# Minibinder variants against a MarR family regulator

The target is a MarR family DNA-binding transcriptional regulator from Rhodobacterales.

Target sequence: MTARTESSVTAADEAPPELFMRGLVGHALKRAHHHLHSEAGRQLEGLGLRGATFSALSVICDRPGLRQGELAELLSAERSNIVVTVEALESAGLVVRHRIEDDRRVWQLHPTETGRALCARANAEMRALEDRLLRGLNGRDKARLISLLERIAPPEG

Starting binder sequence: SKELREKMEKTVEAYEKNPGQRVLGLAAEVHAIAKIKDGKEKAEAIRDFLKLAAKKLSKERFEKFAETFEVLLSANPELLKYFEKARKEV

Predicted structure:
Amino acid sequence: MTARTESSVTAADEAPPELFMRGLVGHALKRAHHHLHSEAGRQLEGLGLRGATFSALSVICDRPGLRQGELAELLSAERSNIVVTVEALESAGLVVRHRIEDDRRVWQLHPTETGRALCARANAEMRALEDRLLRGLNGRDKARLISLLERIAPPEG
Amino acid sequence: SKELREKMEKTVEAYEKNPGQRVLGLAAEVHAIAKIKDGKEKAEAIRDFLKLAAKKLSKERFEKFAETFEVLLSANPELLKYFEKARKEV
């Protein structure tokens, strides 16, 4: 149980040495990200979604009317990959594209009702997954964590 | 049609092999079914798809397939109704 809780006796202890990297926030973030990301990947695979496809659909659902160039920027994705992804979503009836009448190079992206339904299901499953993985953190912990991470890397937008 | 059935078979076969990559194929088939004008043909297509999936997929994979299929149909009340009726038969 709690055989040793005092930190003052470290030189004679038989405890394994701590890895230096575990004292670094960057290492902790990398481990946490790897854990959450791998579990999210398994969940999305259960729905038949790839991460890039889900990311694109999710952003389009969050910002109906978003321009295709803006989607590429938000996802930090190659333009050609976004074109292919959007074409696949449109062919599957999940997204519709409209050209702006006065600028034929600009595509506006809207989710279909089917696209919204799939996105809503995926979001619900991702929230449930996050709740399970973060059950050791209460709502204040989660809000604080997000706040701290955003101070490190401010959201785009 | 024969073309639609062939696509359905490919979708189910791919779903068994790589379920994580096949929702776009399933969504495309739902999209094609929604374009059928005759309601009796729509209902028949949905029933045939479920029966094919039930025959070809393991029980666990079929349940996942059916859940995804239902989500994709849920935006169309007519198709969802046909799904619910067919689901009771499978």

All structures and effects on binding described here are computed predictions, not measurements.

## V71T and A75L

The first variant combines V71T and A75L, and predicted affinity for the target worsens. In the starting binder, both positions lie on helix 4, where V71 packs against target L118 and R121, and A75 against target E113 and T114. The variant has no reliable bound pose. Threonine adds a hydroxyl to a largely nonpolar contact and leucine adds bulk, so either could be responsible. The starting binder remains the working design.

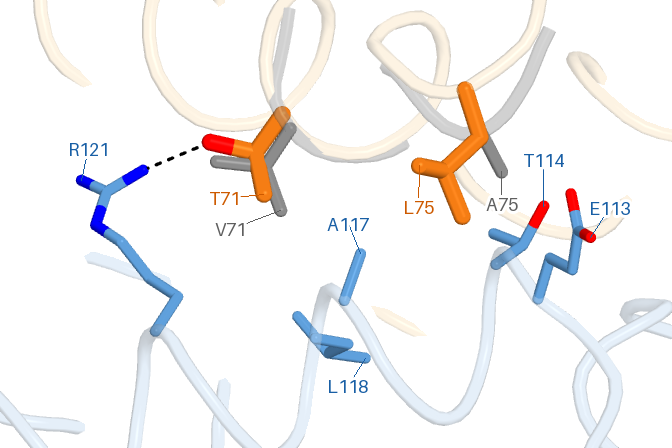
Close-up of V71T and A75L with target E113, T114, A117, L118 and R121, showing old side chains in gray, new ones in orange and target residues in blue. Here and below, any dashes link polar atoms that lie close in one sampled model; the text follows the consensus of the predictions, so the two can differ.

## G20E

G20E is predicted to be favorable for binding. On binder helix 2, G20 only grazes target loop residues G48 and R50, whereas glutamate reaches target T53 and forms a hydrogen bond. This added polar contact plausibly explains the gain, and the variant becomes the working design.

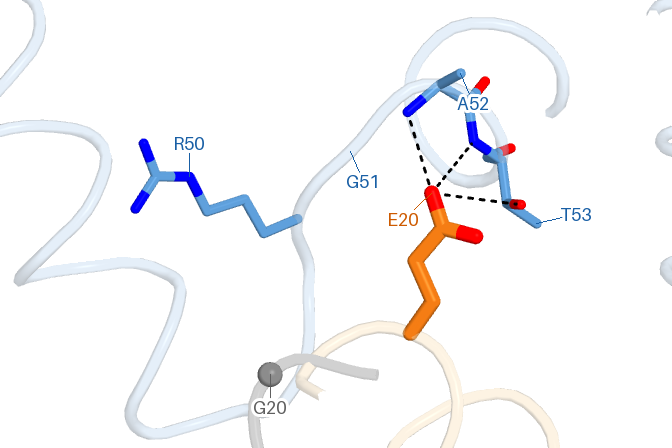
G20E with target R50, G51, A52 and T53, the old binder laid onto the new pose.

## L24R

L24R is expected to weaken the complex with the target greatly. L24, on binder helix 2, rests against target T53 and A88, and with arginine the binder cannot be placed with confidence. A long, charged side chain is probably a poor fit for a patch that offers mainly methyl groups. The working design keeps L24.

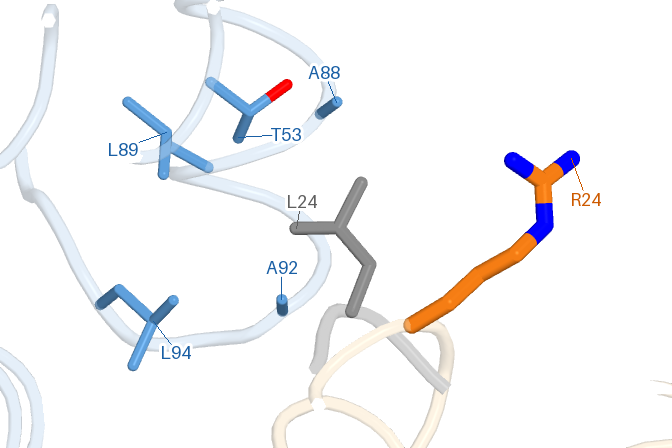
L24R with target T53, A88, L89, A92 and L94, the variant laid onto the earlier design's pose.

## L24Q and L72V

Together, L24Q and L72V seem to diminish predicted affinity sharply. Binder L24 normally contacts target T53 and A88, while L72 on helix 4 contacts target T114 and L118. No dependable pose emerges for the variant. Glutamine makes the first contact polar and valine shortens the reach of the second, but their effects cannot be separated. Both leucines stay.

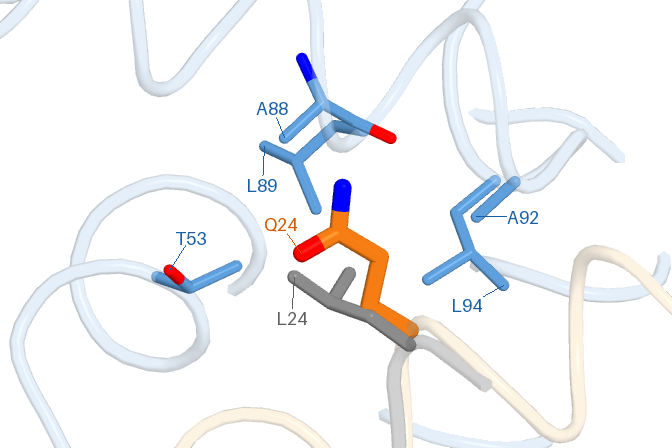
L24Q with target T53, A88, L89, A92 and L94, the variant laid onto the earlier design's pose.

## K64A and V71A

With K64A and V71A in place, the binder is predicted to underperform the working design. On binder helix 4, K64 only brushes target G46, while V71 sits against target A117 and R121. The variant's binding position is uncertain. Trimming valine may cost useful packing, although removing the lysine may matter too. Neither mutation is kept.

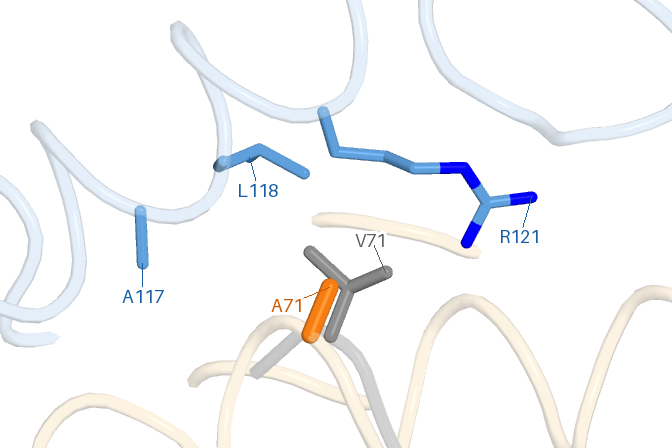
V71A with target A117, L118 and R121.

## E20R and E70K

The computed effect of E20R with E70K on affinity is detrimental. Binder E20 hydrogen-bonds to target T53, but R20 finds no lasting partner. Position 70, on binder helix 4, has no consistent target contact as either residue. The lost bond may explain the decline, as may the added positive charge facing a site that includes target R50 and R121. The working design is unchanged.

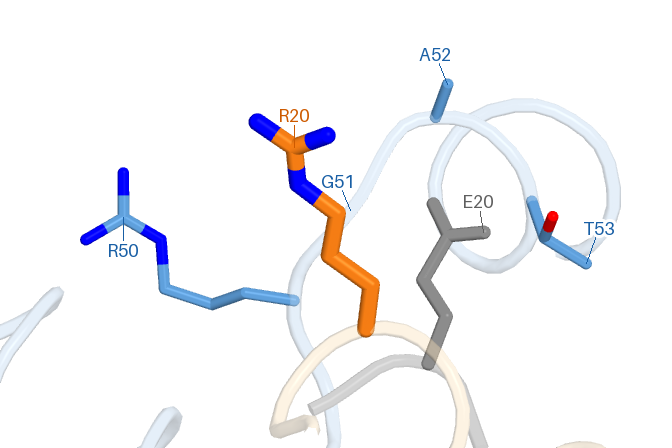
E20R with target R50, G51, A52 and T53.

## Q21E and E29M

The next variant pairs Q21E with E29M, and predicted affinity improves. Both positions are on binder helix 2, and neither makes a stable contact with the target before or after mutation. Elsewhere, binder E20 loses its hydrogen bond to target T53, and binder V23 loses its packing against target L49. The contacts therefore do not explain the gain, and neither mutation can be credited alone. Both enter the working design.

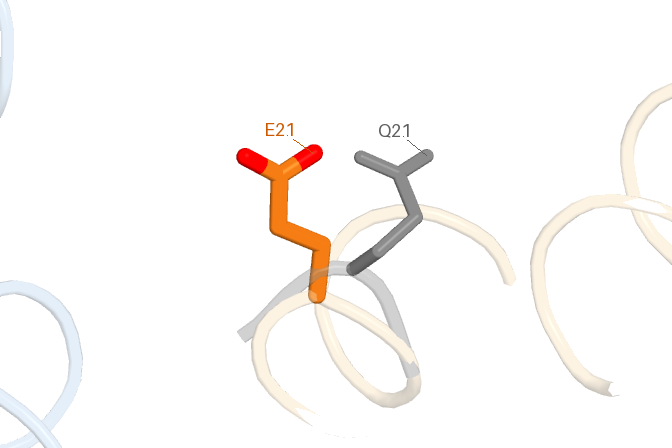
Close-up of Q21E, with no target residue near enough to be drawn.

## E20G

E20G, which restores the starting residue, is predicted to be favorable for binding. Binder E20 no longer has a regular partner, whereas G20 forms a backbone-to-backbone hydrogen bond with target R50. Nearby, binder E21 gains a salt bridge to R50, and the backbones of binder R22 and A23's predecessor, V23, bond to the backbone of target G48.

Binder helix 4 gives up some contact: K64 packing on target G46, the T68 hydrogen bond to the target L47 backbone, and V71 packing on target L118. Glycine probably lets the start of helix 2 settle closely against the target loop, where exposed backbone amides can find partners. The best residue at position 20 thus appears to depend on the surrounding sequence, since glutamate is preferred before Q21E and E29M are present. The working design now carries G20.

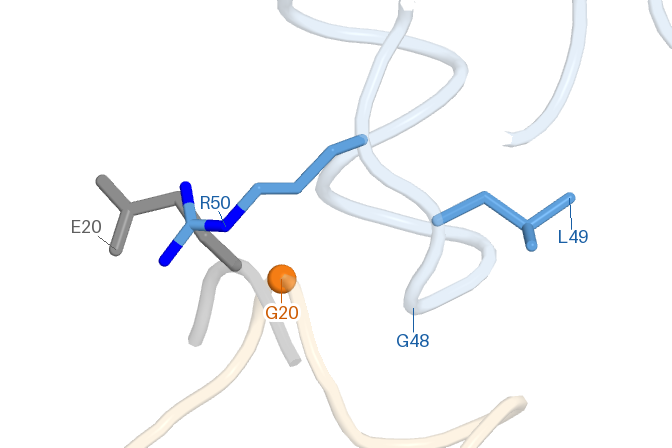
E20G with target G48, L49 and R50.

## A27V

A27V is expected to weaken the complex severely. A27, on binder helix 2, packs against target A92 and L94, where a helix gives way to a loop. The valine variant yields no trustworthy pose. The fit may be too close for a branched side chain, and valine is also less suited to a helix. A27 is retained.

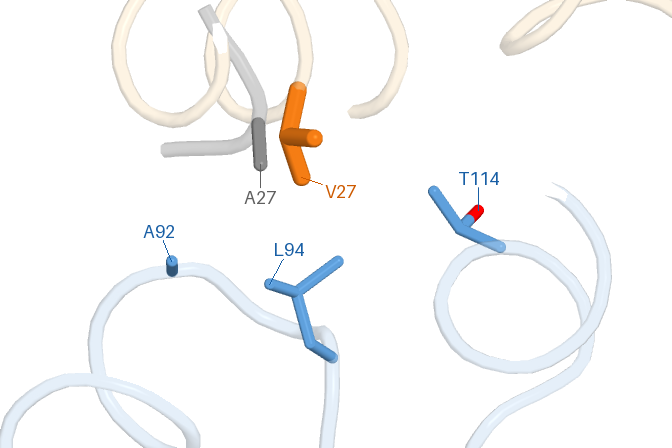
A27V with target A92, L94 and T114.

## A75T

A75T seems to diminish predicted affinity. On binder helix 4, A75 contacts target E113. Threonine keeps that contact and adds a hydrogen bond to target T114, while binder P19 gains packing against target E45. These additions do not account for the decline, though the cost of burying a hydroxyl or placing a β-branched residue in a helix might. The working design keeps alanine.

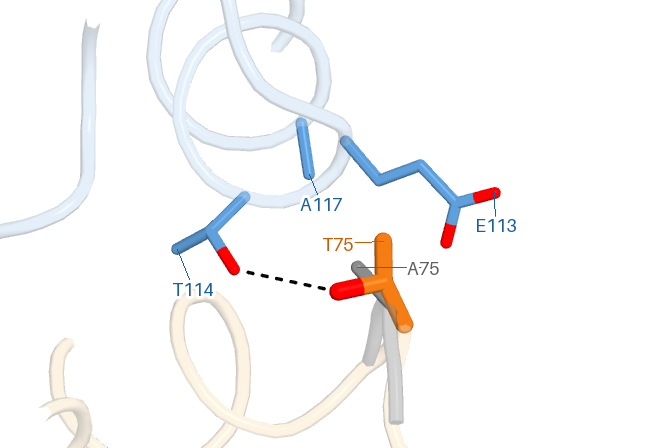
A75T with target E113, T114 and A117.

## K64F and V71Y

With K64F and V71Y in place, the binder is predicted to fall far short of the working design. Binder K64 lies at the fringe of the interface by target G46, and V71 packs against target R121. With both aromatic residues present, no convincing pose is found. The rings may crowd helix 4 away from the target, but the pair does not reveal which matters more. Both mutations are dropped.

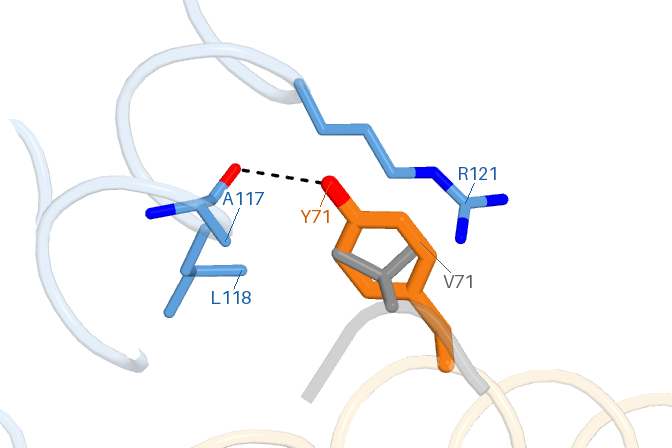
V71Y with target A117, L118 and R121.

## K64Q

The computed effect of K64Q on affinity is detrimental. Lysine and glutamine make similarly faint contact with target G46, so the local contacts offer no explanation. The backbone hydrogen bond from binder R22 to target G48 disappears, which suggests an indirect effect on how helix 2 is seated. K64 stays.

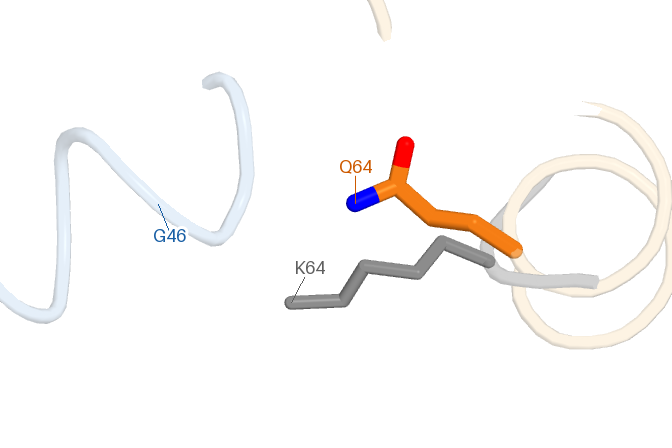
K64Q with target G46.

## V23A and A34L

V23A and A34L are introduced together on binder helix 2, and predicted affinity improves. Like valine, A23 bonds to the backbone of target G48 and packs against target G48, L49 and L118. A34 has no persistent target contact, and L34 just reaches target T114. Binder P19 gains packing against target E45, as does binder L24 against target A88 and A92. A smaller residue at 23 may let the helix sit closer, but a contribution from L34 cannot be excluded. Both join the working design.

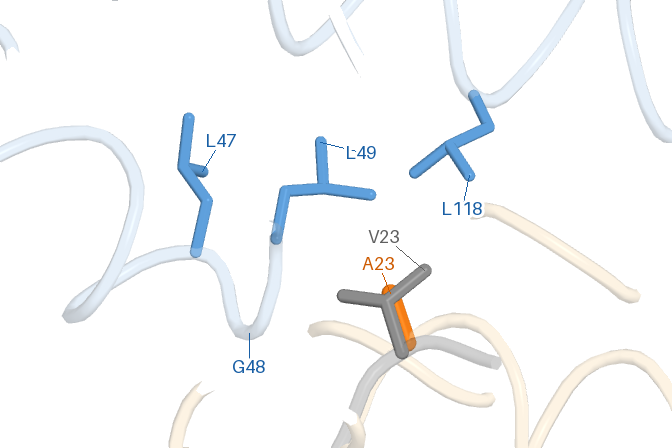
V23A with target L47, G48, L49 and L118.

## A27M

A27M is predicted to be strongly unfavorable for binding. Binder A27 fits against target A92 and L94, and methionine leaves the complex without a well-defined pose. Methionine is flexible and suits helices, so this result and that of A27V together point to a lack of room. Alanine is kept.

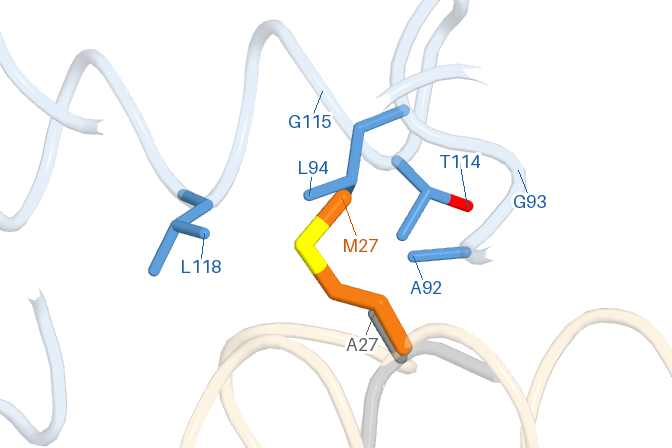
A27M with target A92, G93, L94, T114, G115 and L118, the variant laid onto the earlier design's pose.

## E21D

E21D is expected to leave the strength of the complex about unchanged. Both residues form a salt bridge from binder helix 2 to target R50, suggesting that charge matters more here than side-chain length. The working design keeps E21.

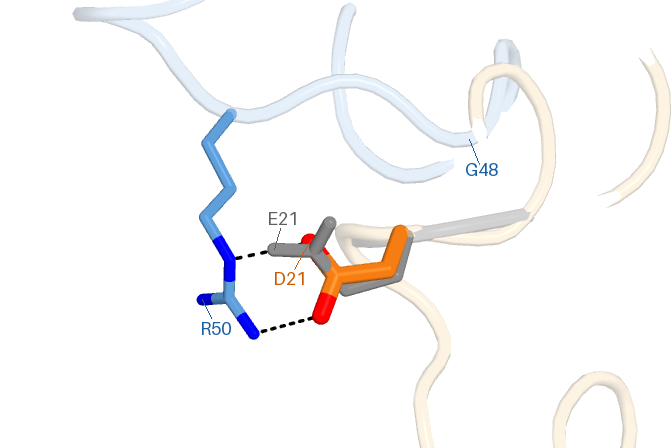
E21D with target G48 and R50.

## The final design

The best design carries Q21E, E29M, V23A and A34L. It has a confidently modelled interface and is predicted to bind far better than the starting binder.

Final binder sequence: SKELREKMEKTVEAYEKNPGERALGLAAMVHAILKIKDGKEKAEAIRDFLKLAAKKLSKERFEKFAETFEVLLSANPELLKYFEKARKEV

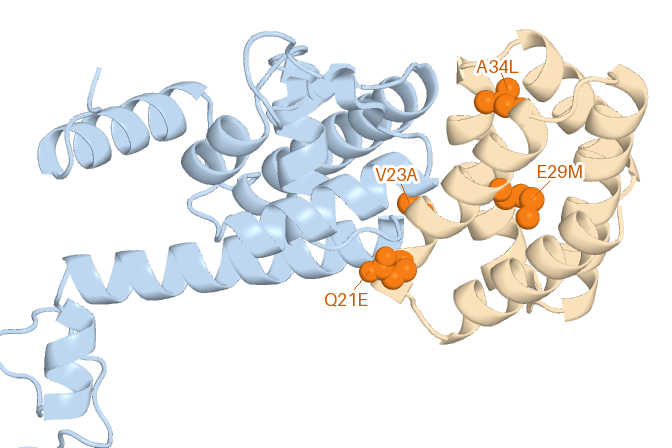
The whole final complex, with the target in pale blue, the binder in pale orange and side chains that differ from the start as orange spheres.

## What this target wants from a binder

The predictions favor a helix that begins snugly against the target's G48–R50 loop, bonding through the backbone at binder positions 20, 22 and 23. In the final sequence this goes with glycine at 20, a small nonpolar residue at 23, and either acidic residue at 21 to pair with target R50. Further along, they favor leucine at 24 against target T53, A88, A92 and L94, and alanine at 27 against target A92 and L94. Binder P19 and H31 flank these contacts at target E45 and G93.

On binder helix 4, the favored arrangement pairs E67 with target R121, despite the like charge of nearby target E125. Binder V71, L72 and A75 pack against target R121, L118, T114 and E113, although V71 and L72 are only tested in double mutants. Lysine is preferred to glutamine at 64.

The predictions argue against enlarging binder position 27, placing arginine at 24 or threonine at 75, and pairing aromatic residues at 64 and 71. Close fit appears to count for more on this surface than added bulk or an extra side-chain hydrogen bond.